The target is dUTP diphosphatase from Thermodesulfobacteriota.

Target sequence: MKIRVWRKDPRARLPERASEGAVGFDLFALEDQEIPPAEPTFVRTGLVIQTERPYALFIFPRSSLFRKKGLIFPHSAGVIDFDYCGEEDELKILVLNLRGEVVKVAAGERLAQMVLLGVAPEVELEEVSGPPAENSRGGFGSTGGYR

Starting minibinder sequence: GELIFEKITKKKDAKTGKEVELPMRLYPADESERANGAVAVLEVYYPPNGALHTIYVVEEDGKFYWQLDPNDPDAAYFPLAEMFADALRAYKNR

The two are predicted to dock like this:
């Protein structure tokens, strides 16, 4: 399967798998940037990416983002619509700095990962008037609980 | 719990171009959260998709930190931004 990647900015770095077995591709910051405390900030990638149904592009934090940088994704994940692939549709990484000081992001730094996930190709919602199932196995904790 | 402090920031939604208010609210830890070592929690809410993050605040040597992974010996506690730390200190001294 191929996806189309345009480096809208020639400084952009193409997404890279961290290893041969990696599920996702690393996304890189385009340029040096300072992230003020408690201010949601977009970090540019300089990339436009087109996927085709049923495979949608999702952008997740790397596991180290909070532990090493003190940054979170306030939106939890980027969900990239199939039609977000035009000239002005640069992928950006939304972060929130929870530290008490400015966080510096360097050009070429890995902040996020992108993953291709299969989504349902066509979905029709049917509203029903009661529980969709007659029975359930029970609620949380009824068969062993979560931890 | 009682709201200790609220900061609301604004960011333009990249998809719609509309301004979105992103509330951050600091609360005292509840019983379960205190059992896990928290003295307070920060809730970060992203209204466009309903995402909610809860980040624990711990106290060590009279200072407040975001909870980091306690199993990573190279991880450091990150101090709170001063606005949250000031509010929490005032709350504890009331």
């Amino acid at each position: 399967m191929k996806i189309r990647v345009w480096r809208k900015d020639p400084r952009a770095r193409l997404p890279e798998r961290a290893s041969e077995g990696a599920v996702g591709f690393d996304l890189f910051a385009l340029e040096d940037q300072e992230i003020p405390p408690a201010e949601p900030t977009f970090v540019r990638t300089g990339l436009v990416i087109q996927t085709e149904r049923p495979y949608a592009l999702f952008i997740f934090p790397r596991s180290s983002l909070f532990r090493k940088k003190g940054l979170i994704f306030p939106h939890s994940a980027g969900v990239i619509d199939f039609d977000y692939c035009g000239e002005e549709d640069e992928l950006k990484i939304l972060v929130l700095n929870l530290r008490g000081e400015v966080v510096k992001v360097a050009a070429g730094e890995r902040l996020a990962q992108m993953v291709l996930l299969g989504v349902a190709p066509e979905v029709e919602l049917e509203e029903v008037s009661g529980p969709p199932a007659e029975n359930s196995r029970g609620g949380f904790g009824s068969t062993g609980g979560y931890r | 719990g009682e709201l200790i402090f609220e900061k609301i920031t604004k960011k333009k939604d990249a998809k719609t171009g509309k301004e979105v208010e992103l509330p951050m609210r600091l609360y005292p830890a509840d019983e379960s959260e205190r059992a896990n070592g928290a003295v307070a929690v920060l809730e970060v809410y992203y209204p466009p998709n309903g995402a909610l993050h809860t980040i624990y605040v711990v106290e060590e040597d009279g200072k407040f930190y975001w909870q980091l992974d306690p199993n990573d010996p190279d991880a450091a506690y990150f101090p709170l931004a001063e606005m949250f730390a000031d509010a929490l200190r005032a709350y504890k001294n009331r």

All structures and changes in binding described here come from computation, not from experiment.

The first mutant, A81E, is expected to be a far weaker binder than the starting design, which serves as the initial template. Binder Ala81 lies in a loop and only grazes target Leu98, Arg99 and Gly100. With glutamate there, the binder can no longer be placed reliably on the target. A longer, charged side chain may be hard to accommodate so close to this target loop, despite the nearby arginine.

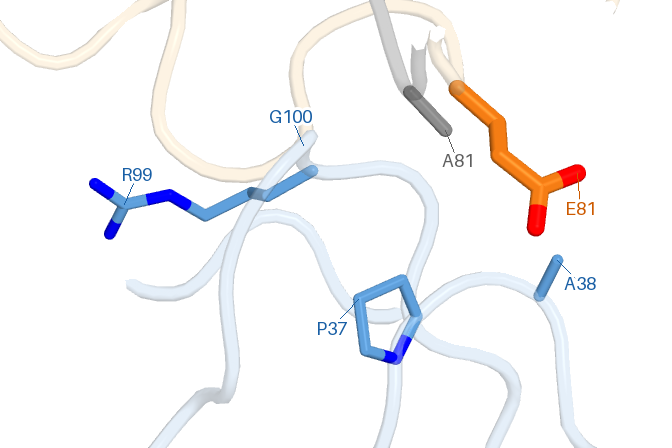
A81E laid onto the template's pose near target Pro37, Ala38, Arg99 and Gly100, with the old side chain gray, the new one orange and target residues blue. Each close-up shows one of several predicted models, with close polar atoms joined by dashes; only those that persist from model to model count as bonds in the text.

With H53Y, predicted affinity falls. In the template, His53 on the binder's fourth strand rests against target Ile72, Pro74 and Ser76, and hydrogen-bonds to Ser76 and the backbone of Phe73 and Pro74. The tyrosine mutant has no well-defined binding mode. Its larger ring probably holds the hydroxyl too far out to replace the histidine's ring nitrogens.

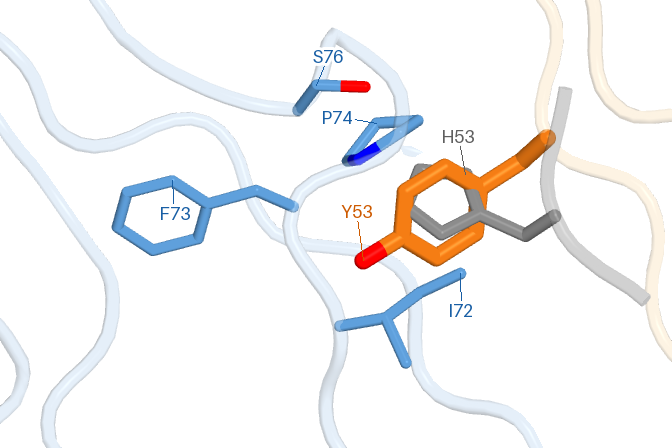
H53Y beside target Ile72, Phe73, Pro74 and Ser76.

A81S leaves predicted affinity about where it was. Serine brushes target Arg99 and Gly100 much as alanine does, and its hydroxyl finds no steady partner. Set beside the glutamate result, this suggests that the loop position accepts some polarity provided the side chain stays small and neutral. The template keeps alanine.

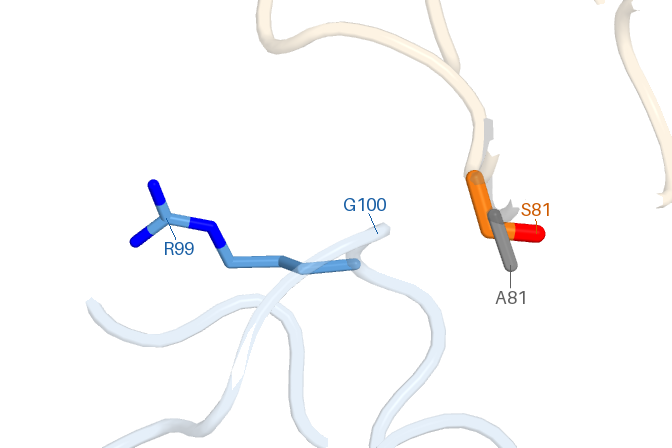
A81S with target Arg99 and Gly100.

The H53N mutant is expected to bind about as well as the template. Asparagine preserves the hydrogen bonds to target Ser76 and the backbone of Phe73 and Pro74, although its packing is limited to Ile72. An amide can mimic the donor and acceptor atoms of histidine, so these bonds seem to matter more than the ring itself. Histidine stays.

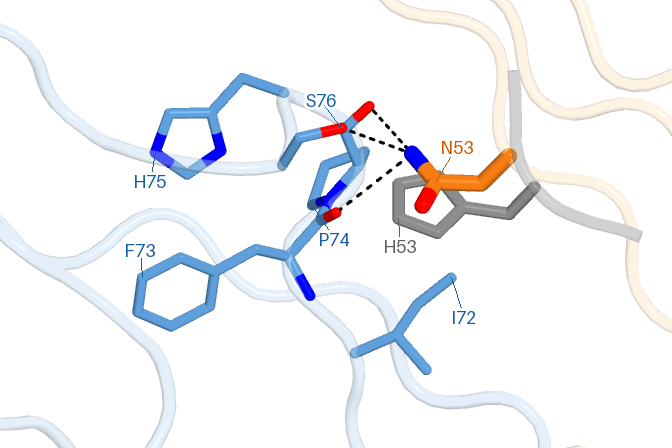
H53N among target Ile72, Phe73, Pro74, His75 and Ser76.

L42Y lowers predicted affinity. Binder Leu42, on the third strand, makes only glancing contact with target Leu98, and the tyrosine mutant yields no dependable model of the complex. The bulkier ring may crowd the interface or the binder's own core, but the contacts cannot settle which.

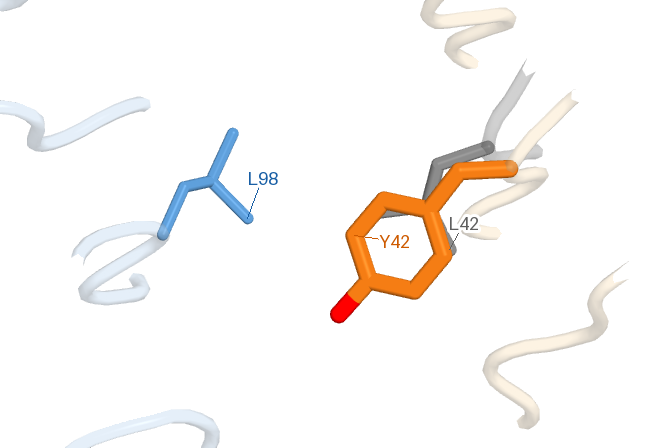
L42Y next to target Leu98.

W66L makes little difference to predicted affinity. Trp66, on the binder's fifth strand, lies against target Leu98 and hydrogen-bonds to its backbone. Leucine keeps the nonpolar contact and gives up the bond, which therefore appears dispensable. The edit is not carried forward.

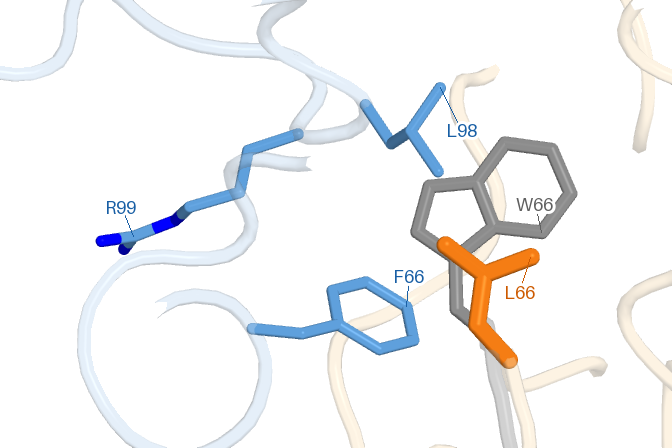
W66L with target Phe66, Leu98 and Arg99.

H53L is expected to give a weaker binder. Leucine is close to histidine in size, but its side chain cannot hydrogen-bond to target Phe73, Pro74 or Ser76, and the mutant's placement becomes uncertain. Together with tyrosine and asparagine, it implies that this site needs polar atoms at the reach of a compact side chain. Covering the target's polar groups without supplying partners is likely to be costly.

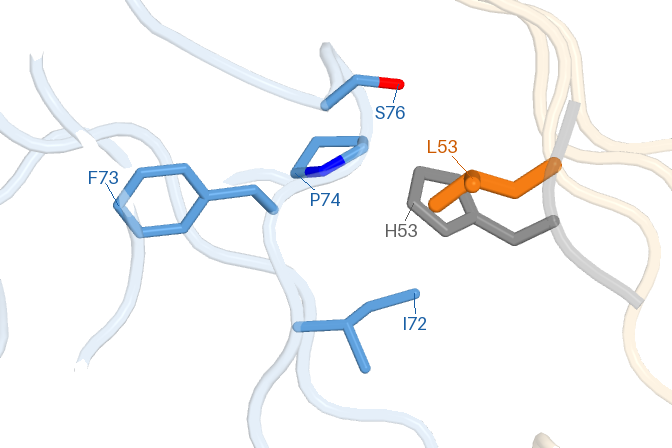
H53L facing target Ile72, Phe73, Pro74 and Ser76.

Predicted affinity rises sharply with K11F. Lys11, on the binder's first strand, lies across target Pro40 and Phe42 and hydrogen-bonds to the Pro40 backbone. Phenylalanine forfeits that bond, keeps both packing partners and also reaches target Leu94. These residues form a nonpolar patch, which an aromatic ring probably covers better than a flexible, charged chain. Elsewhere, binder Lys15, Ile55 and Phe78 gain contact with target Tyr84, Phe66 and Lys69, respectively. This mutant becomes the template.

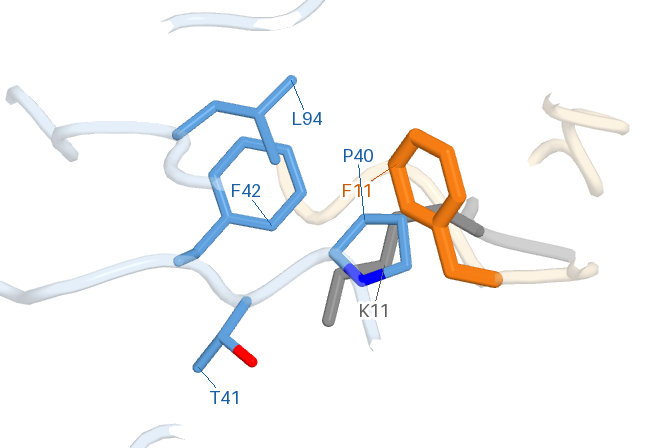
K11F with target Pro40, Thr41, Phe42 and Leu94.

E43P is expected to be a much weaker binder than the new template. Neither residue at this third-strand position holds a lasting contact with the target, yet binder Ile55 and Phe78 lose touch with target Phe66 and Lys68, and the salt bridge from binder Asp72 to target Arg67 disappears. Proline lacks a backbone amide hydrogen and fits poorly within a sheet, so it plausibly distorts the scaffold that presents the binding residues.

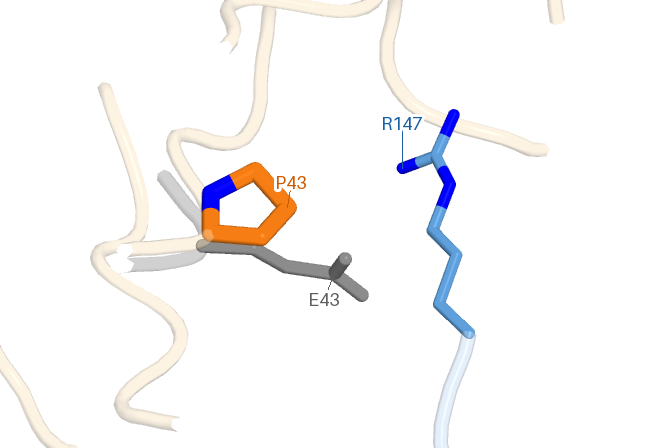
E43P shown with target Arg147.

With I55W, predicted affinity drops. Ile55, on the binder's fourth strand, meets target Phe66 and Leu98. Tryptophan retains both and adds target Ile72, while binder Phe78 gains contact with target Phe66. However, binder Val44 loses its own contact with Ile72. The large indole may displace a neighbour in a region that is already well filled.

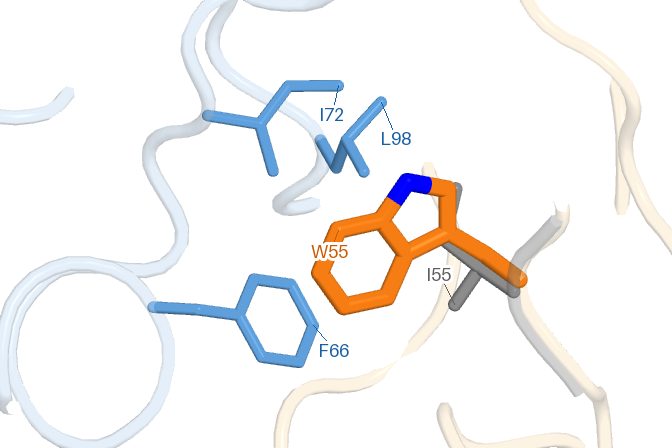
I55W against target Phe66, Ile72 and Leu98.

Y27T leaves predicted binding essentially unchanged and is not retained. Neither tyrosine nor threonine at this second-strand position engages the target consistently. The contact between binder Ile55 and target Phe66 lapses at no evident cost, which suggests that it contributes little.

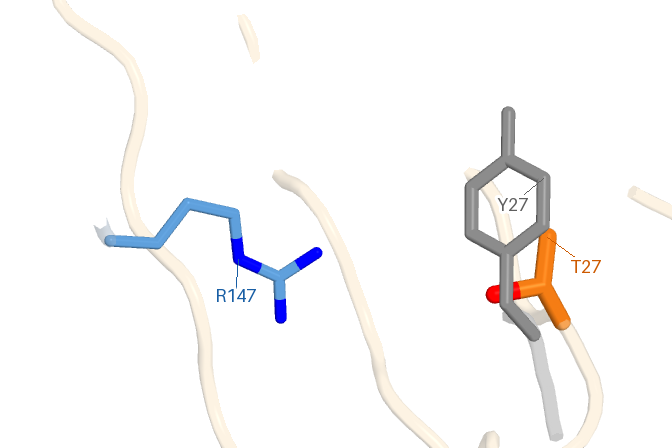
Y27T shown with target Arg147.

The K15Q mutant is expected to be a stronger binder. In the template, Lys15 extends from a binder loop to lean on target Tyr84. Glutamine keeps this contact, adds target Ile80, and hydrogen-bonds to the backbone of Val79 and Asp81. Its neutral amide can both donate and accept, which probably suits this stretch of main chain better than an ammonium group does. Farther away, contacts rearrange: binder Ala76 meets target Arg67, for example, while binder Asp72 loses its salt bridge to that residue. K15Q joins K11F in the template.

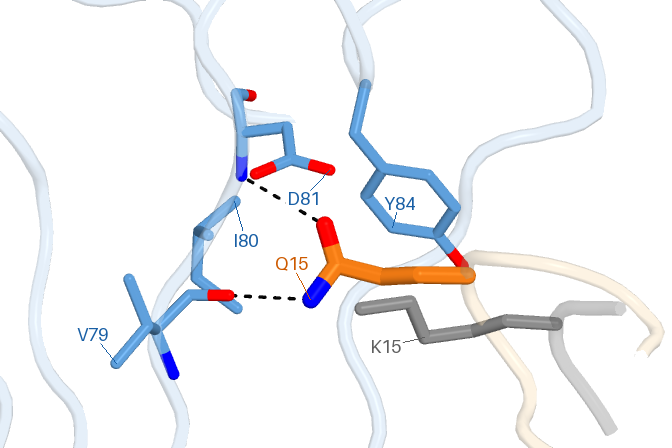
K15Q alongside target Val79, Ile80, Asp81 and Tyr84.

Predicted affinity holds steady with L68F. Binder Leu68, in a loop, touches target Phe66, whereas phenylalanine makes no persistent contact with the target. The two aromatic rings do not pair up, and the leucine's contact seems to be a minor one. Leucine remains in the template.

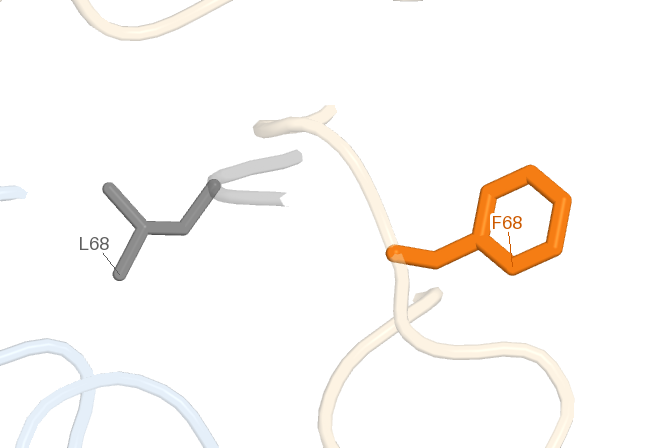
L68F, with the template laid onto the mutant's pose and no target residue near enough to draw.

D74E has no appreciable effect on predicted affinity and is set aside. Binder Asp74, also in a loop, just reaches target Arg67, while glutamate has no regular partner. That arginine regains its salt bridge with binder Asp72 and loses contact with binder Ala76. The two arrangements appear roughly equivalent, as is common where charged groups remain exposed to water.

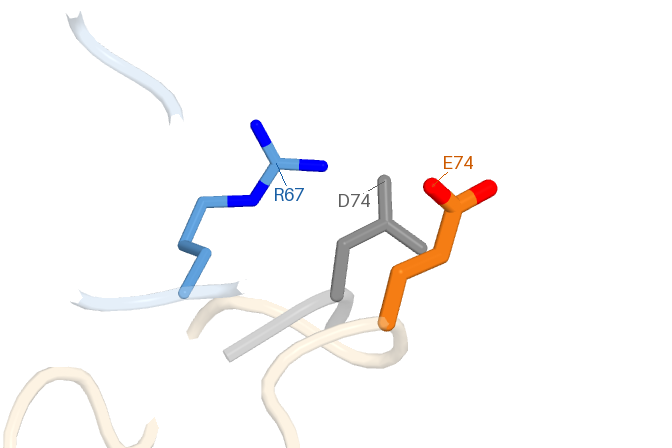
D74E near target Arg67.

Q67T raises predicted affinity. Gln67, on the binder's fifth strand, has no stable target contact, and threonine only skims target Phe66, so direct contact hardly explains the gain. Around it, binder Leu42 settles against target Leu98, binder Trp66 meets target Phe66, and binder His53 recovers its hydrogen bond to the target's Pro74 backbone. Threonine is β-branched and favours strands, so it may steady the sheet that carries these residues. The edit is added to the template.

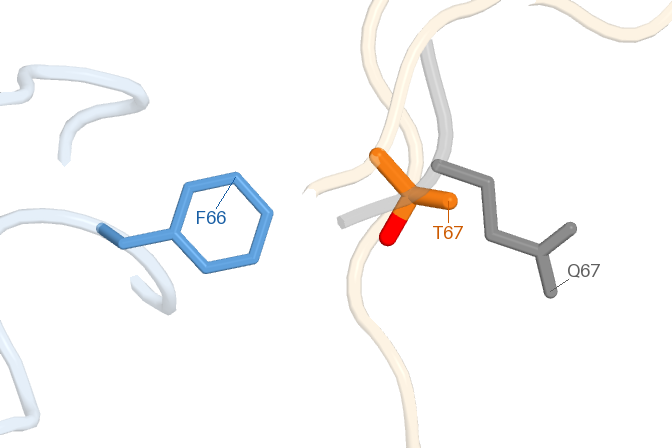
Q67T beside target Phe66.

W66I is expected to bind about as strongly as this template. Binder Trp66 now spans target Phe66, Gly70, Ile72, Leu98 and Arg99, and still hydrogen-bonds to the Leu98 backbone. Isoleucine keeps only the packing with Phe66, Leu98 and Arg99. As with leucine earlier, a smaller side chain seems sufficient, though it offers no reason to replace tryptophan.

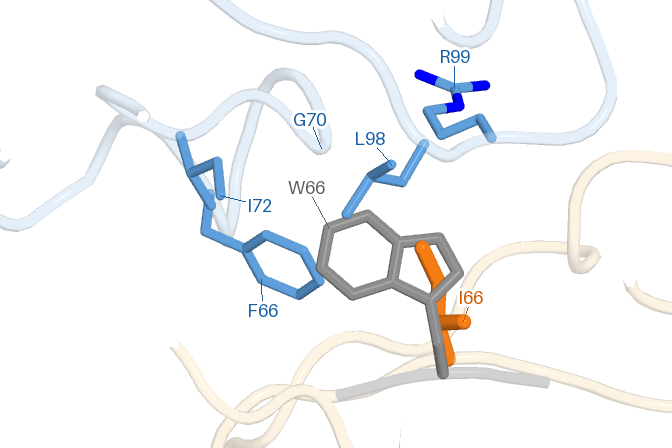
W66I among target Phe66, Gly70, Ile72, Leu98 and Arg99.

With W66T, predicted affinity again stays level, and tryptophan is kept. Threonine makes only faint contact with target Phe66 and Leu98. Target Leu98 also loses its packing with binder Leu42 and its main-chain hydrogen bond with binder Ala81. The contacts do not explain why these losses are tolerated, but they show that a residue with a broad footprint need not be essential.

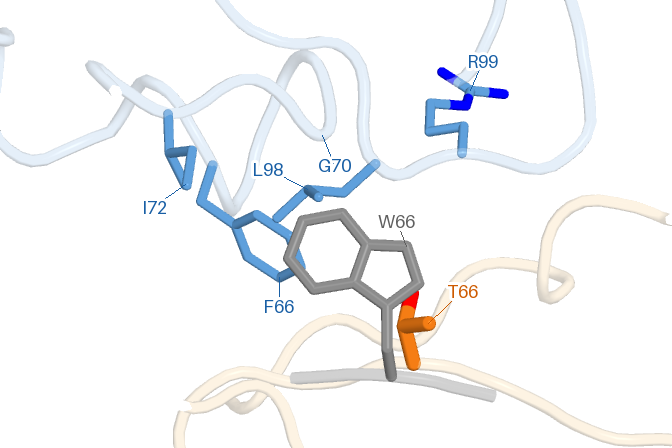
W66T with target Phe66, Gly70, Ile72, Leu98 and Arg99.

The F78I mutant is expected to be a weaker binder. At this binder loop position, isoleucine touches the same target residues as phenylalanine: Phe66, Gly70 and Arg99. The losses lie nearby, where binder Leu42 parts from target Leu98 and binder Trp66 from target Gly70 and Ile72. Because W66T tolerates similar losses, the likelier cause is the fit of residue 78 itself, where a flat ring may cover the surface around the glycine more closely than a branched chain can.

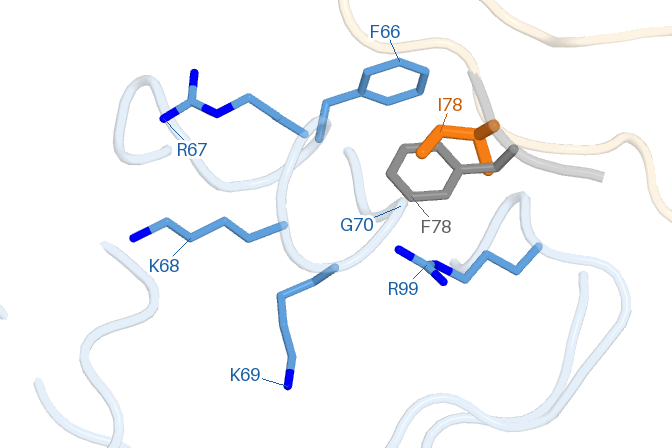
F78I with target Phe66, Arg67, Lys68, Lys69, Gly70 and Arg99.

The best design of the series is K11F/K15Q/Q67T. It is expected to be a far stronger binder than the starting design, and its interface is modelled with confidence.

Final sequence: GELIFEKITKFKDAQTGKEVELPMRLYPADESERANGAVAVLEVYYPPNGALHTIYVVEEDGKFYWTLDPNDPDAAYFPLAEMFADALRAYKNR

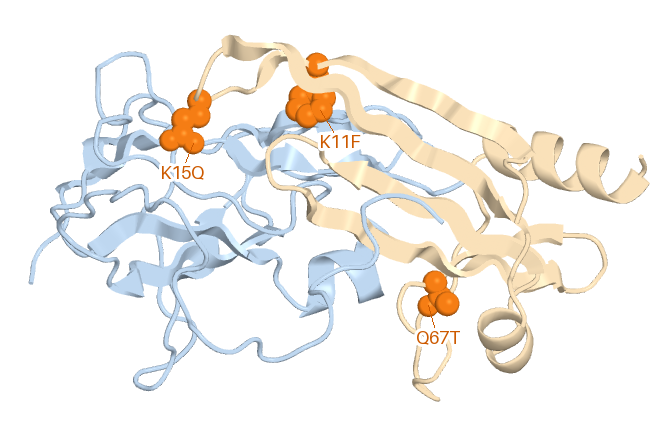
The whole final complex, with the target pale blue, the binder pale orange and the side chains of K11F/K15Q/Q67T as orange spheres.

Against this target, the predictions favour a binder that covers nonpolar patches and offers well-placed hydrogen bonds to loop backbone. Phenylalanine suits binder position 11, over target Pro40, Phe42 and Leu94, and position 78, over target Phe66, Gly70 and Arg99. Glutamine at binder position 15 pairs with the backbone of target Val79 and Asp81. Binder position 53 calls for a compact polar side chain, histidine or asparagine, to bond with target Phe73, Pro74 and Ser76.

Around target Leu98, the predictions prefer medium-sized aliphatic residues at binder positions 42 and 55, with threonine at 67 apparently supporting the sheet. Binder positions 27, 66, 68 and 74 tolerate the replacements tried. The changes to avoid are large aromatic rings at 42 and 55, tyrosine or leucine at 53, isoleucine in place of the ring at 78, glutamate in place of a small residue at 81, and proline within the strand at 43.